Engineer: The target is CheX, a putative chemotaxis protein from Eubacteriales, and the binder is a nanobody, both numbered sequentially rather than by an antibody scheme.

Target: MGKITKAIWQIIIRGGITMKAEYVNPFLQAFDNVAQQVINIKPEKGRLYVKEGSTKSGDVAITIGVTGDLSGSVVLNMSEDAAKFIASKMMFGMEVKELDDMAKSAISELGNMVAGNSASFFMNIGKNINITPPSLYTGKNMTIYAYKGKALCVPMNIGNETIEIDISVS

Starting nanobody: QVQLVESGGGLVQAGGSLRLSCAASGISFSGFLYAWYRQDPGKQRALVARIFKSGLTSYDDSVKGRFTISRDNAKNTVHLQMNSLKPEDTAVYYCNALLYATLRNYWGQGTQVTVSS

Structure prediction before any mutation:
């Protein structure tokens, strides 16, 4: 975590983000923990980058609002194929042919678990935050206006699929 | 803290039914994922059925169509309805709760299910 925190800090400085690096790690750790518990895969972090204004979304997005001692949002972006893969893993490897209501419910549960685990990590560093129930969006060529200014974007590789975590909190 | 108490185990003939119950106390019931595990003599605990906060369920292939997991958030209980029982279902069955906030697992003490030929 120290090495990751330093790298996050450098990207924040070069990208002109006004977010503290210590406010990023709780979301990354939560995702890492959740993926290992319910997907049984340790995610591999990709190269961080910065987005401005809005995020060009994949086929599936989960938005999580943050209020309290911090405010902002977190967005989990993924392709339809990534969403089906994750839903399958959460349901003991059951084949998921379509992003139907059952698969969408599984993806929403992923969002709920990440949100809950993140709030616990923030409490441990003395920050009391409230997390909104995640909202699930599906579609082609979506643009999501979930945050003001810039967001730190973290690709997370899970098997052959990728979920991107976009973090904009302050 | 969090306590899980199983009940409903016992001896039953093959083809019969049992309903296991798990009462949860100590923390709000709605913050958990619940599961039933079973343990054969000399083996590790194996996941049988899982129910998420939303009510989404999943089952091991060996019990699909015979077992049904359910939860009652108002009563803080989790149930496993076991139908068409087979001798190979004989095991100690454990209630498990996974807290969303910490991802910490909590376990009951287990209840014996014995299915005779």
């Amino acid at each position: 975590m120290g090495k990751i925190t330093k790298a996050i800090w450098q990207i924040i400085i070069r990208g002109g983000i006004t977010m503290k690096a210590e406010y990023v790690n709780p979301f990354l750790q939560a995702f890492d923990n959740v993926a290992q518990q319910v997907i049984n895969i340790k995610p591999e972090k990709g190269r961080l980058y910065v987005k401005e204004g809005s995020t060009k979304s994949g086929d599936v997005a989960i938005t999580i609002g943050v209020t309290g001692d911090l405010s902002g949002s977190v967005v989990l972006n993924m392709s339809e194929d990534a969403a089906k893969f994750i839903a399958s893993k959460m349901m003991f490897g059951m084949e998921v042919k379509e992003l139907d209501d059952m698969a969408k419910s599984a993806i929403s549960e992923l969002g709920n678990m990440v949100a809950g685990n993140s709030a616990s990590f923030f409490m441990n560093i003395g920050k009391n935050i409230n997390i909104t129930p995640p909202s699930l969006y599906t579609g082609k060529n979506m643009t999501i206006y979930a945050y003001k200014g810039k967001a730190l974007c973290v690709p997370m590789n899970i098997g052959n699929e990728t979920i991107e975590i976009d973090i904009s909190v302050s | 803290q969090v306590q899980l108490v199983e009940s409903g185990g016992g001896l039953v003939q093959a083809g019969g039914s049992l309903r296991l119950s798990c009462a949860a106390s100590g923390i709000s019931f709605s913050g958990f994922l619940y599961a039933w595990y079973r343990q054969d003599p000399g083996k590790q605990r194996a996941l049988v059925a899982r129910i998420f906060k939303s009510g989404l369920t999943s089952y091991d292939d060996s019990v699909k169509g015979r077992f049904t997991i359910s939860r009652d958030n108002a009563k803080n209980t989790v149930h496993l309805q076991m139908n068409s029982l087979k001798p190979e279902d004989t095991a100690v069955y454990y209630c498990n709760a996974l807290l969303y906030a910490t991802l910490r697992n909590y376990w009951g003490q287990g209840t014996q299910v014995t299915v005779s030929s």

Where is the site?

Analyst: Mostly on helices, around target residues Asn33 to Val38, Met90 to Met94 and Met102 to Ser120. Every structure and binding outcome here is computed rather than measured.

Engineer: The first step combines binder Tyr100 to Phe and Asn105 to Gln, in CDR3. Tyr100 hydrogen-bonds to target Glu109 and touches Asn112 and Met113, while Asn105 grazes target Gln37. Should I prioritize this pair?

Analyst: No, predicted binding falls sharply, and no reliable pose emerges. Losing the tyrosine hydroxyl may contribute, but the replacements are not separated here.

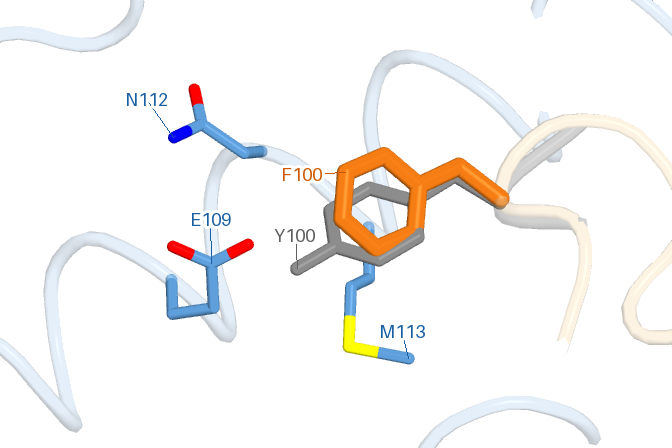
Binder Tyr100 (gray) to Phe (orange), with target Glu109, Asn112 and Met113 in blue. Each close-up shows one of several predicted models, with close polar atoms joined by dashes; the text follows the consensus of the predictions, so the two can differ.

Engineer: In CDR2, Tyr59 just brushes target Phe92. In what direction, if any, would Tyr59 to Ser move binding?

Analyst: Predicted binding stays put. Serine also skims Phe92, suggesting a peripheral position. The start remains our baseline, the best design so far.

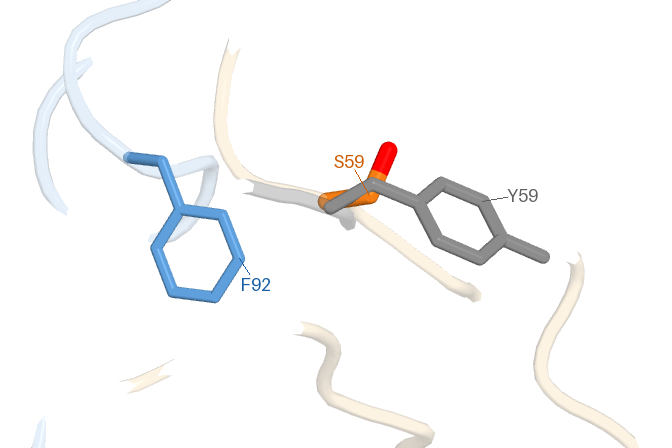
Binder Tyr59 to Ser, with target Phe92.

Engineer: Binder Ser54 and Tyr100 both hydrogen-bond to target Glu109. Ser54 to Thr with Tyr100 to Lys would impair recognition. True?

Analyst: True, predicted recognition is badly impaired. The nanobody has no dependable placement, perhaps because the bonding around Glu109 is disturbed, though neither replacement can be singled out.

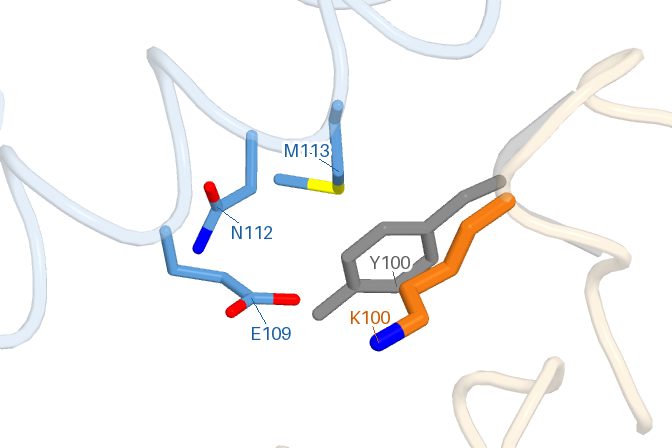
Binder Tyr100 to Lys, with target Glu109, Asn112 and Met113.

Engineer: The backbone of binder Ala101 hydrogen-bonds to target Asn117 and Ser120. Does Ala101 to Ser deserve priority?

Analyst: Not particularly; predicted binding is about the same. Both bonds persist, as expected of backbone interactions. Elsewhere, binder Leu33 gains target Met113, while binder Leu103 loses target Gln37.

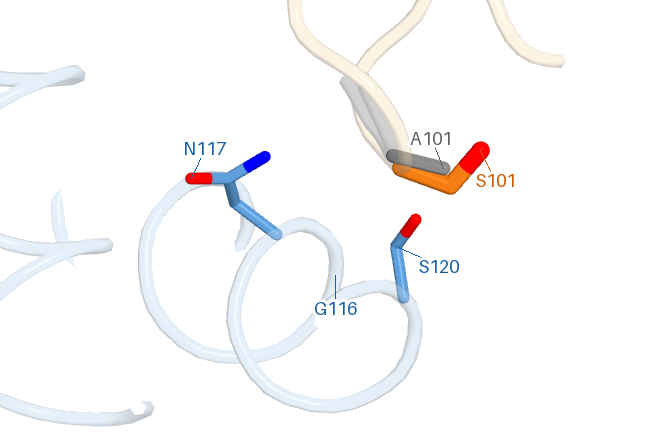
Binder Ala101 to Ser, with target Gly116, Asn117 and Ser120.

Engineer: In CDR2, Phe52 rests against target Met90 and Glu109. Which way would Phe52 to Leu move binding?

Analyst: Downward, in the prediction, leaving no trustworthy pose. Leucine probably cannot fill the space the aromatic ring occupies.

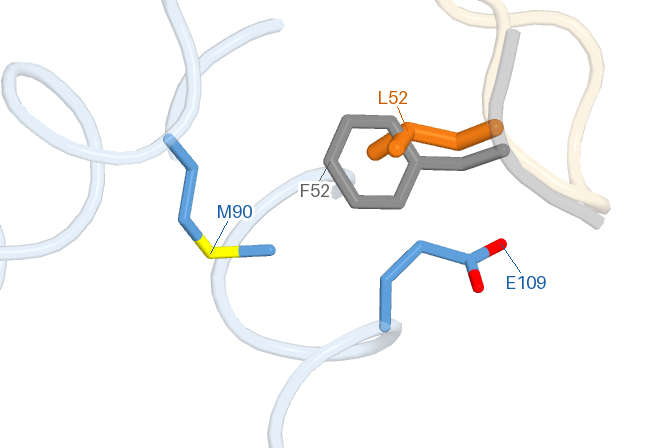
Binder Phe52 to Leu, with target Met90 and Glu109.

Engineer: Binder Ser58 touches target Met91 and Phe92, and binder Leu103 touches target Asn33, Val34, Gln37 and Asn117. Is it true that Ser58 to Thr with Leu103 to Val would impair recognition?

Analyst: Not true; predicted recognition stays steady. Both keep their partners, so these modest size changes seem tolerated. Binder Asn105 gains a hydrogen bond to target Gln37, while binder Ser54 loses its packing against target Glu109.

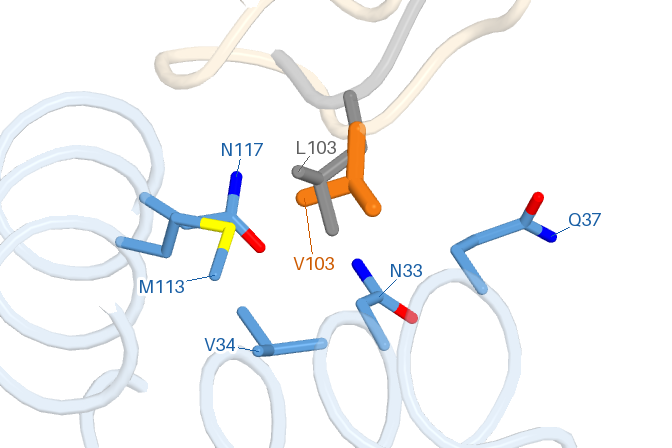
Binder Leu103 to Val, with target Asn33, Val34, Gln37 and Asn117.

Engineer: In CDR2, Lys53 hydrogen-bonds to target Glu109 through its backbone. Should I prioritize Lys53 to Ser?

Analyst: Yes, predicted binding rises. Serine bonds to Glu109 through its side chain, so a short hydroxyl may suit this carboxylate better than a long, flexible positive charge. This becomes the baseline.

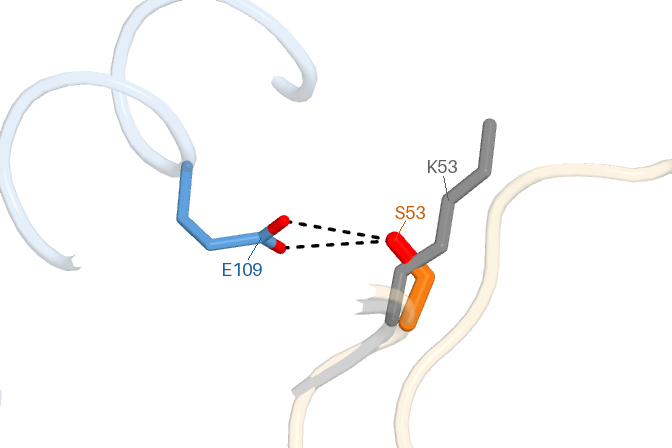
Binder Lys53 to Ser, with target Glu109.

Engineer: Binder Leu103 lies against target Asn33, Val34, Gln37 and Asn117. Where would Leu103 to Pro take binding?

Analyst: Steeply downward, as modelled, with no credible pose. Proline restricts the backbone and removes its amide hydrogen, which may distort CDR3 where valine does not.

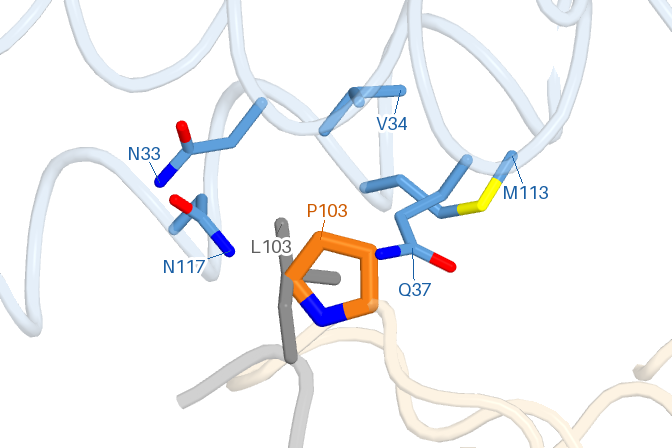
Binder Leu103 to Pro, with target Asn33, Val34, Gln37 and Asn117.

Engineer: In CDR2, Arg50 bonds to the backbone of target Met90 and touches Phe92, while binder Phe52 meets target Met90 and Glu109. Arg50 to Lys with Phe52 to Leu would impair recognition. True?

Analyst: True, predicted recognition suffers. Both positions lose Met90, and binder Ser54 loses a hydrogen bond to Glu109. Poorer coverage of Met90 is a plausible cause, consistent with the earlier leucine result, though lysine's share is unknown.

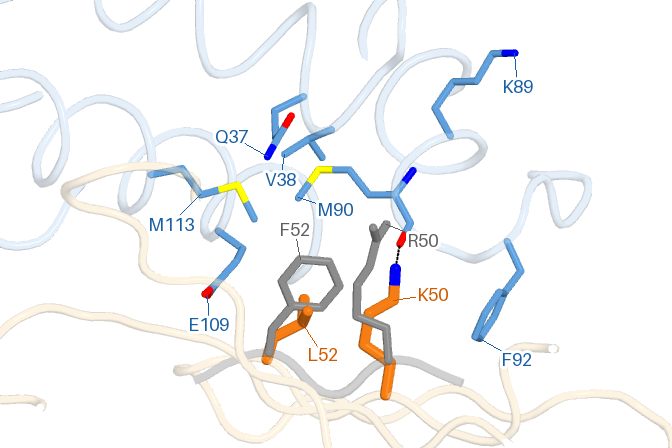
Binder Arg50 to Lys and Phe52 to Leu, with target Met90, Phe92 and Glu109.

Engineer: Besides binder Phe52 on target Met90 and Glu109, CDR2 places Leu56 on target Ser105 and Ala106. Is Phe52 to Tyr with Leu56 to Phe worth prioritizing?

Analyst: Yes, computed binding rises. Tyr52 adds target Met113, and Phe56 adds target Met91 and Met102, although binder Arg50 loses its bond to Met90. Aromatic rings pack well against methionine, which may explain the pair's gain. Both join the baseline.

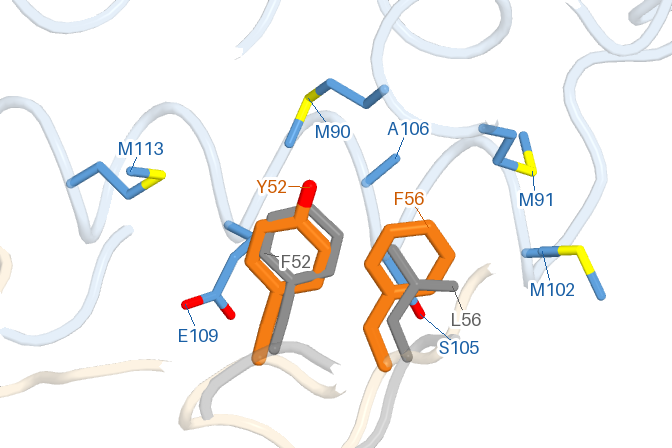
Binder Leu56 to Phe and Phe52 to Tyr, with target Met90, Met91, Met102 and Met113.

Engineer: Binder Leu103 now touches target Asn33, Val34 and Asn117. In what direction would Leu103 to Met move binding?

Analyst: Upward, by prediction, so Met103 is kept. It also reaches target Gln37, to which binder Asn105 gains a hydrogen bond. Binder Leu98 loses Gln37, and binder Ser53 loses a backbone bond to target Glu109. Valine shows similar contacts without a gain, so methionine's flexible fit may be the difference.

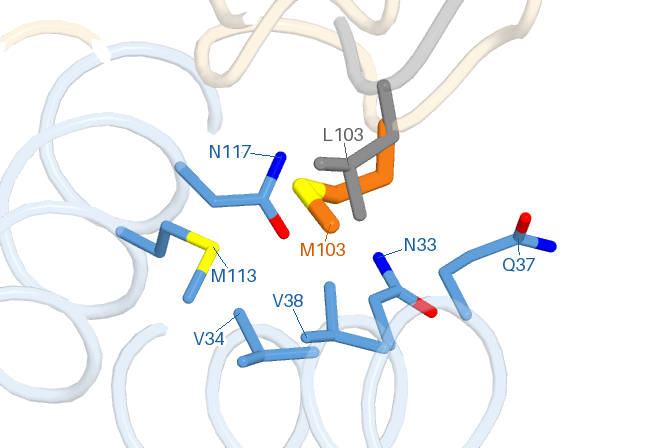
Binder Leu103 to Met, with target Asn33, Val34, Gln37 and Asn117.

Engineer: Binder Tyr100 bonds to target Glu109, touches Asn112 and Met113, and uses its backbone to bond to Asn117. Tyr100 to Phe alone would impair recognition. True?

Analyst: True, modelled recognition weakens. Phenylalanine keeps the other partners and adds target Gly116, but cannot bond to Glu109. Binder Ser53 and Leu98 regain their lost contacts, while binder Ser58 loses a bond to target Met90. The missing hydroxyl is the likeliest cause.

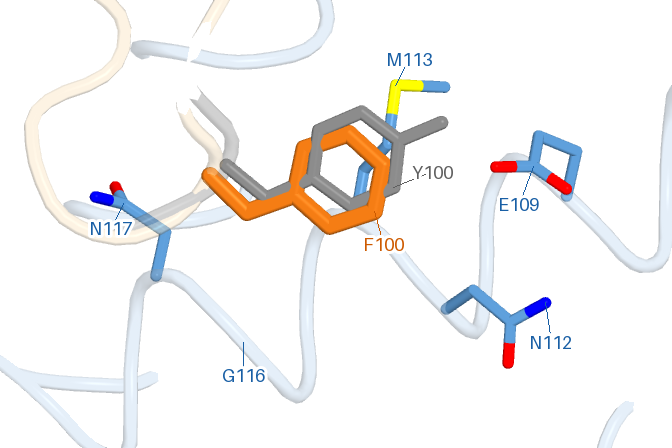
Binder Tyr100 to Phe, with target Glu109, Asn112, Met113, Gly116 and Asn117.

Engineer: Binder Phe56 covers target Met91, Met102, Ser105, Ala106 and Glu109, and binder Tyr100 has the contacts just described. Should I prioritize Phe56 to Ile with Tyr100 to Pro?

Analyst: No, expected binding drops a long way. Ile56 retains only Ser105 and Ala106, Pro100 loses target Glu109 and Asn112, and binder Asn105 loses its bond to target Gln37. New contacts from binder Leu33 and Leu98 apparently cannot offset removing both aromatic rings.

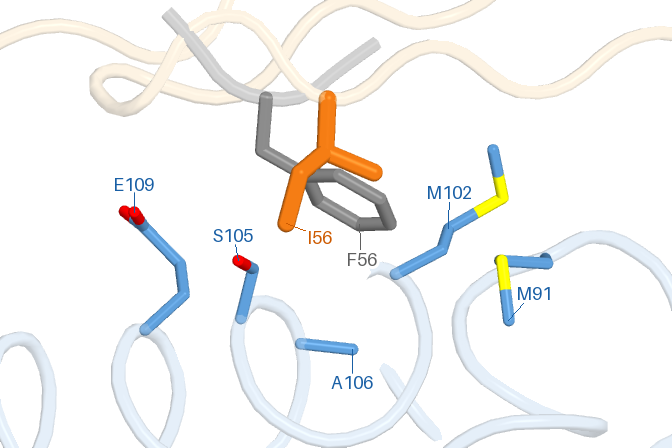
Binder Phe56 to Ile, with target Met91, Met102, Ser105, Ala106 and Glu109.

Engineer: Binder Ser58 hydrogen-bonds to the backbone of target Met90 and touches Met91 and Phe92. Which way would Ser58 to Ala shift binding?

Analyst: Predicted binding moves upward, and Ala58 enters the baseline. It keeps the packing and loses the bond, so the contacts do not explain the gain. A methyl group may simply suit these nonpolar neighbors.

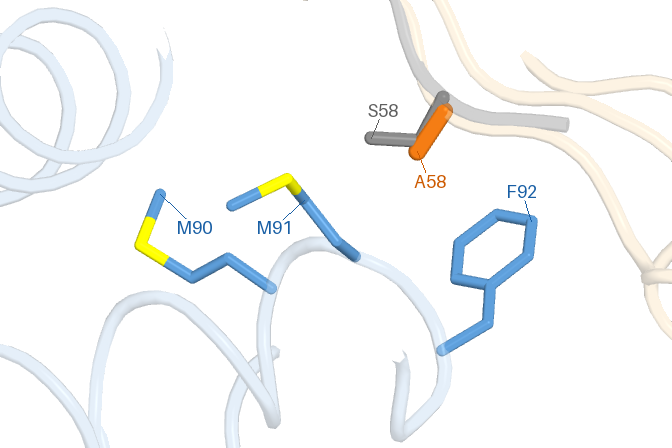
Binder Ser58 to Ala, with target Met90, Met91 and Phe92.

Engineer: Binder Arg50 now only leans on target Phe92. Would Arg50 to Leu impair recognition?

Analyst: It would, according to the prediction. Leucine still touches Phe92, and binder Asp60 joins it, so the contacts leave the decline unexplained. Arginine's reach or charge may matter.

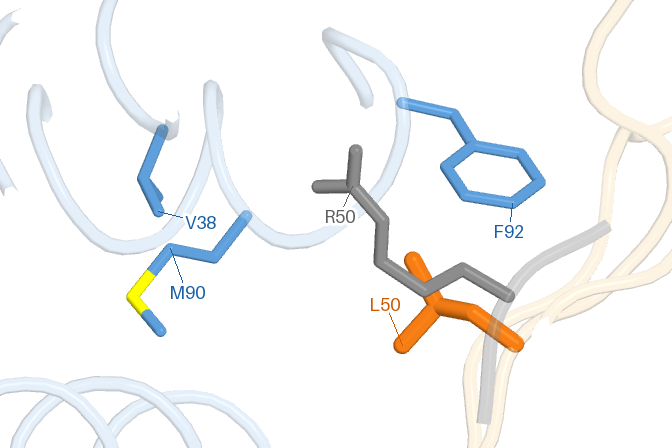
Binder Arg50 to Leu, with target Val38, Met90 and Phe92.

Engineer: Binder Ser54 bonds to target Glu109 through both backbone and side chain. Any reason to prioritize Ser54 to Asn?

Analyst: None in particular; predicted binding is essentially unchanged. Asparagine bonds to target Ser105 and Glu109, but the backbone bond to Glu109 goes, and binder Tyr100 loses target Asn112. These changes may cancel out. The baseline keeps serine.

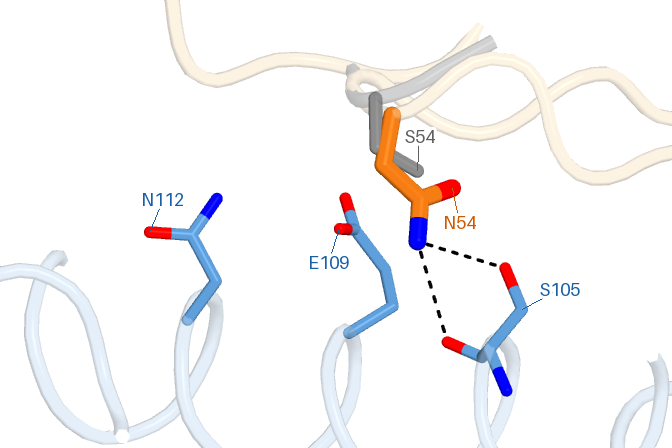
Binder Ser54 to Asn, with target Ser105, Glu109 and Asn112.

Engineer: Which design is best overall?

Analyst: The one carrying Phe52 to Tyr, Lys53 to Ser, Leu56 to Phe, Ser58 to Ala and Leu103 to Met. Its interface is confidently modelled, and its predicted binding is far better than the start's.

Final nanobody: QVQLVESGGGLVQAGGSLRLSCAASGISFSGFLYAWYRQDPGKQRALVARIYSSGFTAYDDSVKGRFTISRDNAKNTVHLQMNSLKPEDTAVYYCNALLYATMRNYWGQGTQVTVSS

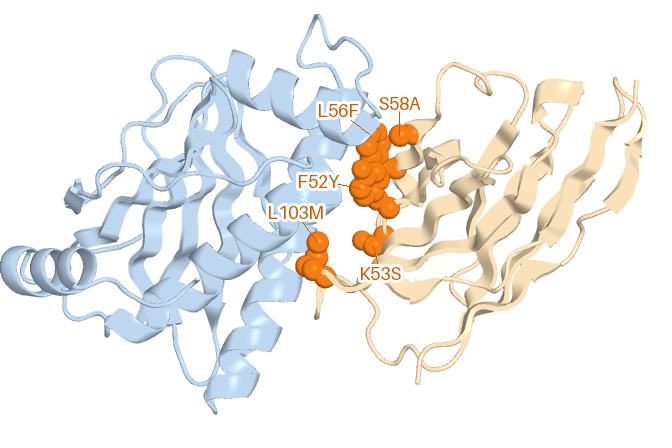
The final complex, with the target pale blue, the binder pale orange and side chains that differ from the start as orange spheres.

Engineer: So what does this target want from a binder?

Analyst: The predictions favor hydroxyls around target Glu109, supplied by binder Ser53, Ser54 and Tyr100, with asparagine tolerated at 54. They favor the aromatic binder pair Tyr52 and Phe56 against the target's methionines, and a small Ala58 and long Arg50 beside target Phe92. In CDR3, they favor flexible Met103 against target Val34 and Gln37, with the backbone at binder positions 100 and 101 bonding to target Asn117. They argue against leucine at binder positions 50 or 52, proline at 103, removing the Tyr100 hydroxyl, and giving up the aromatic rings at 56 and 100 together.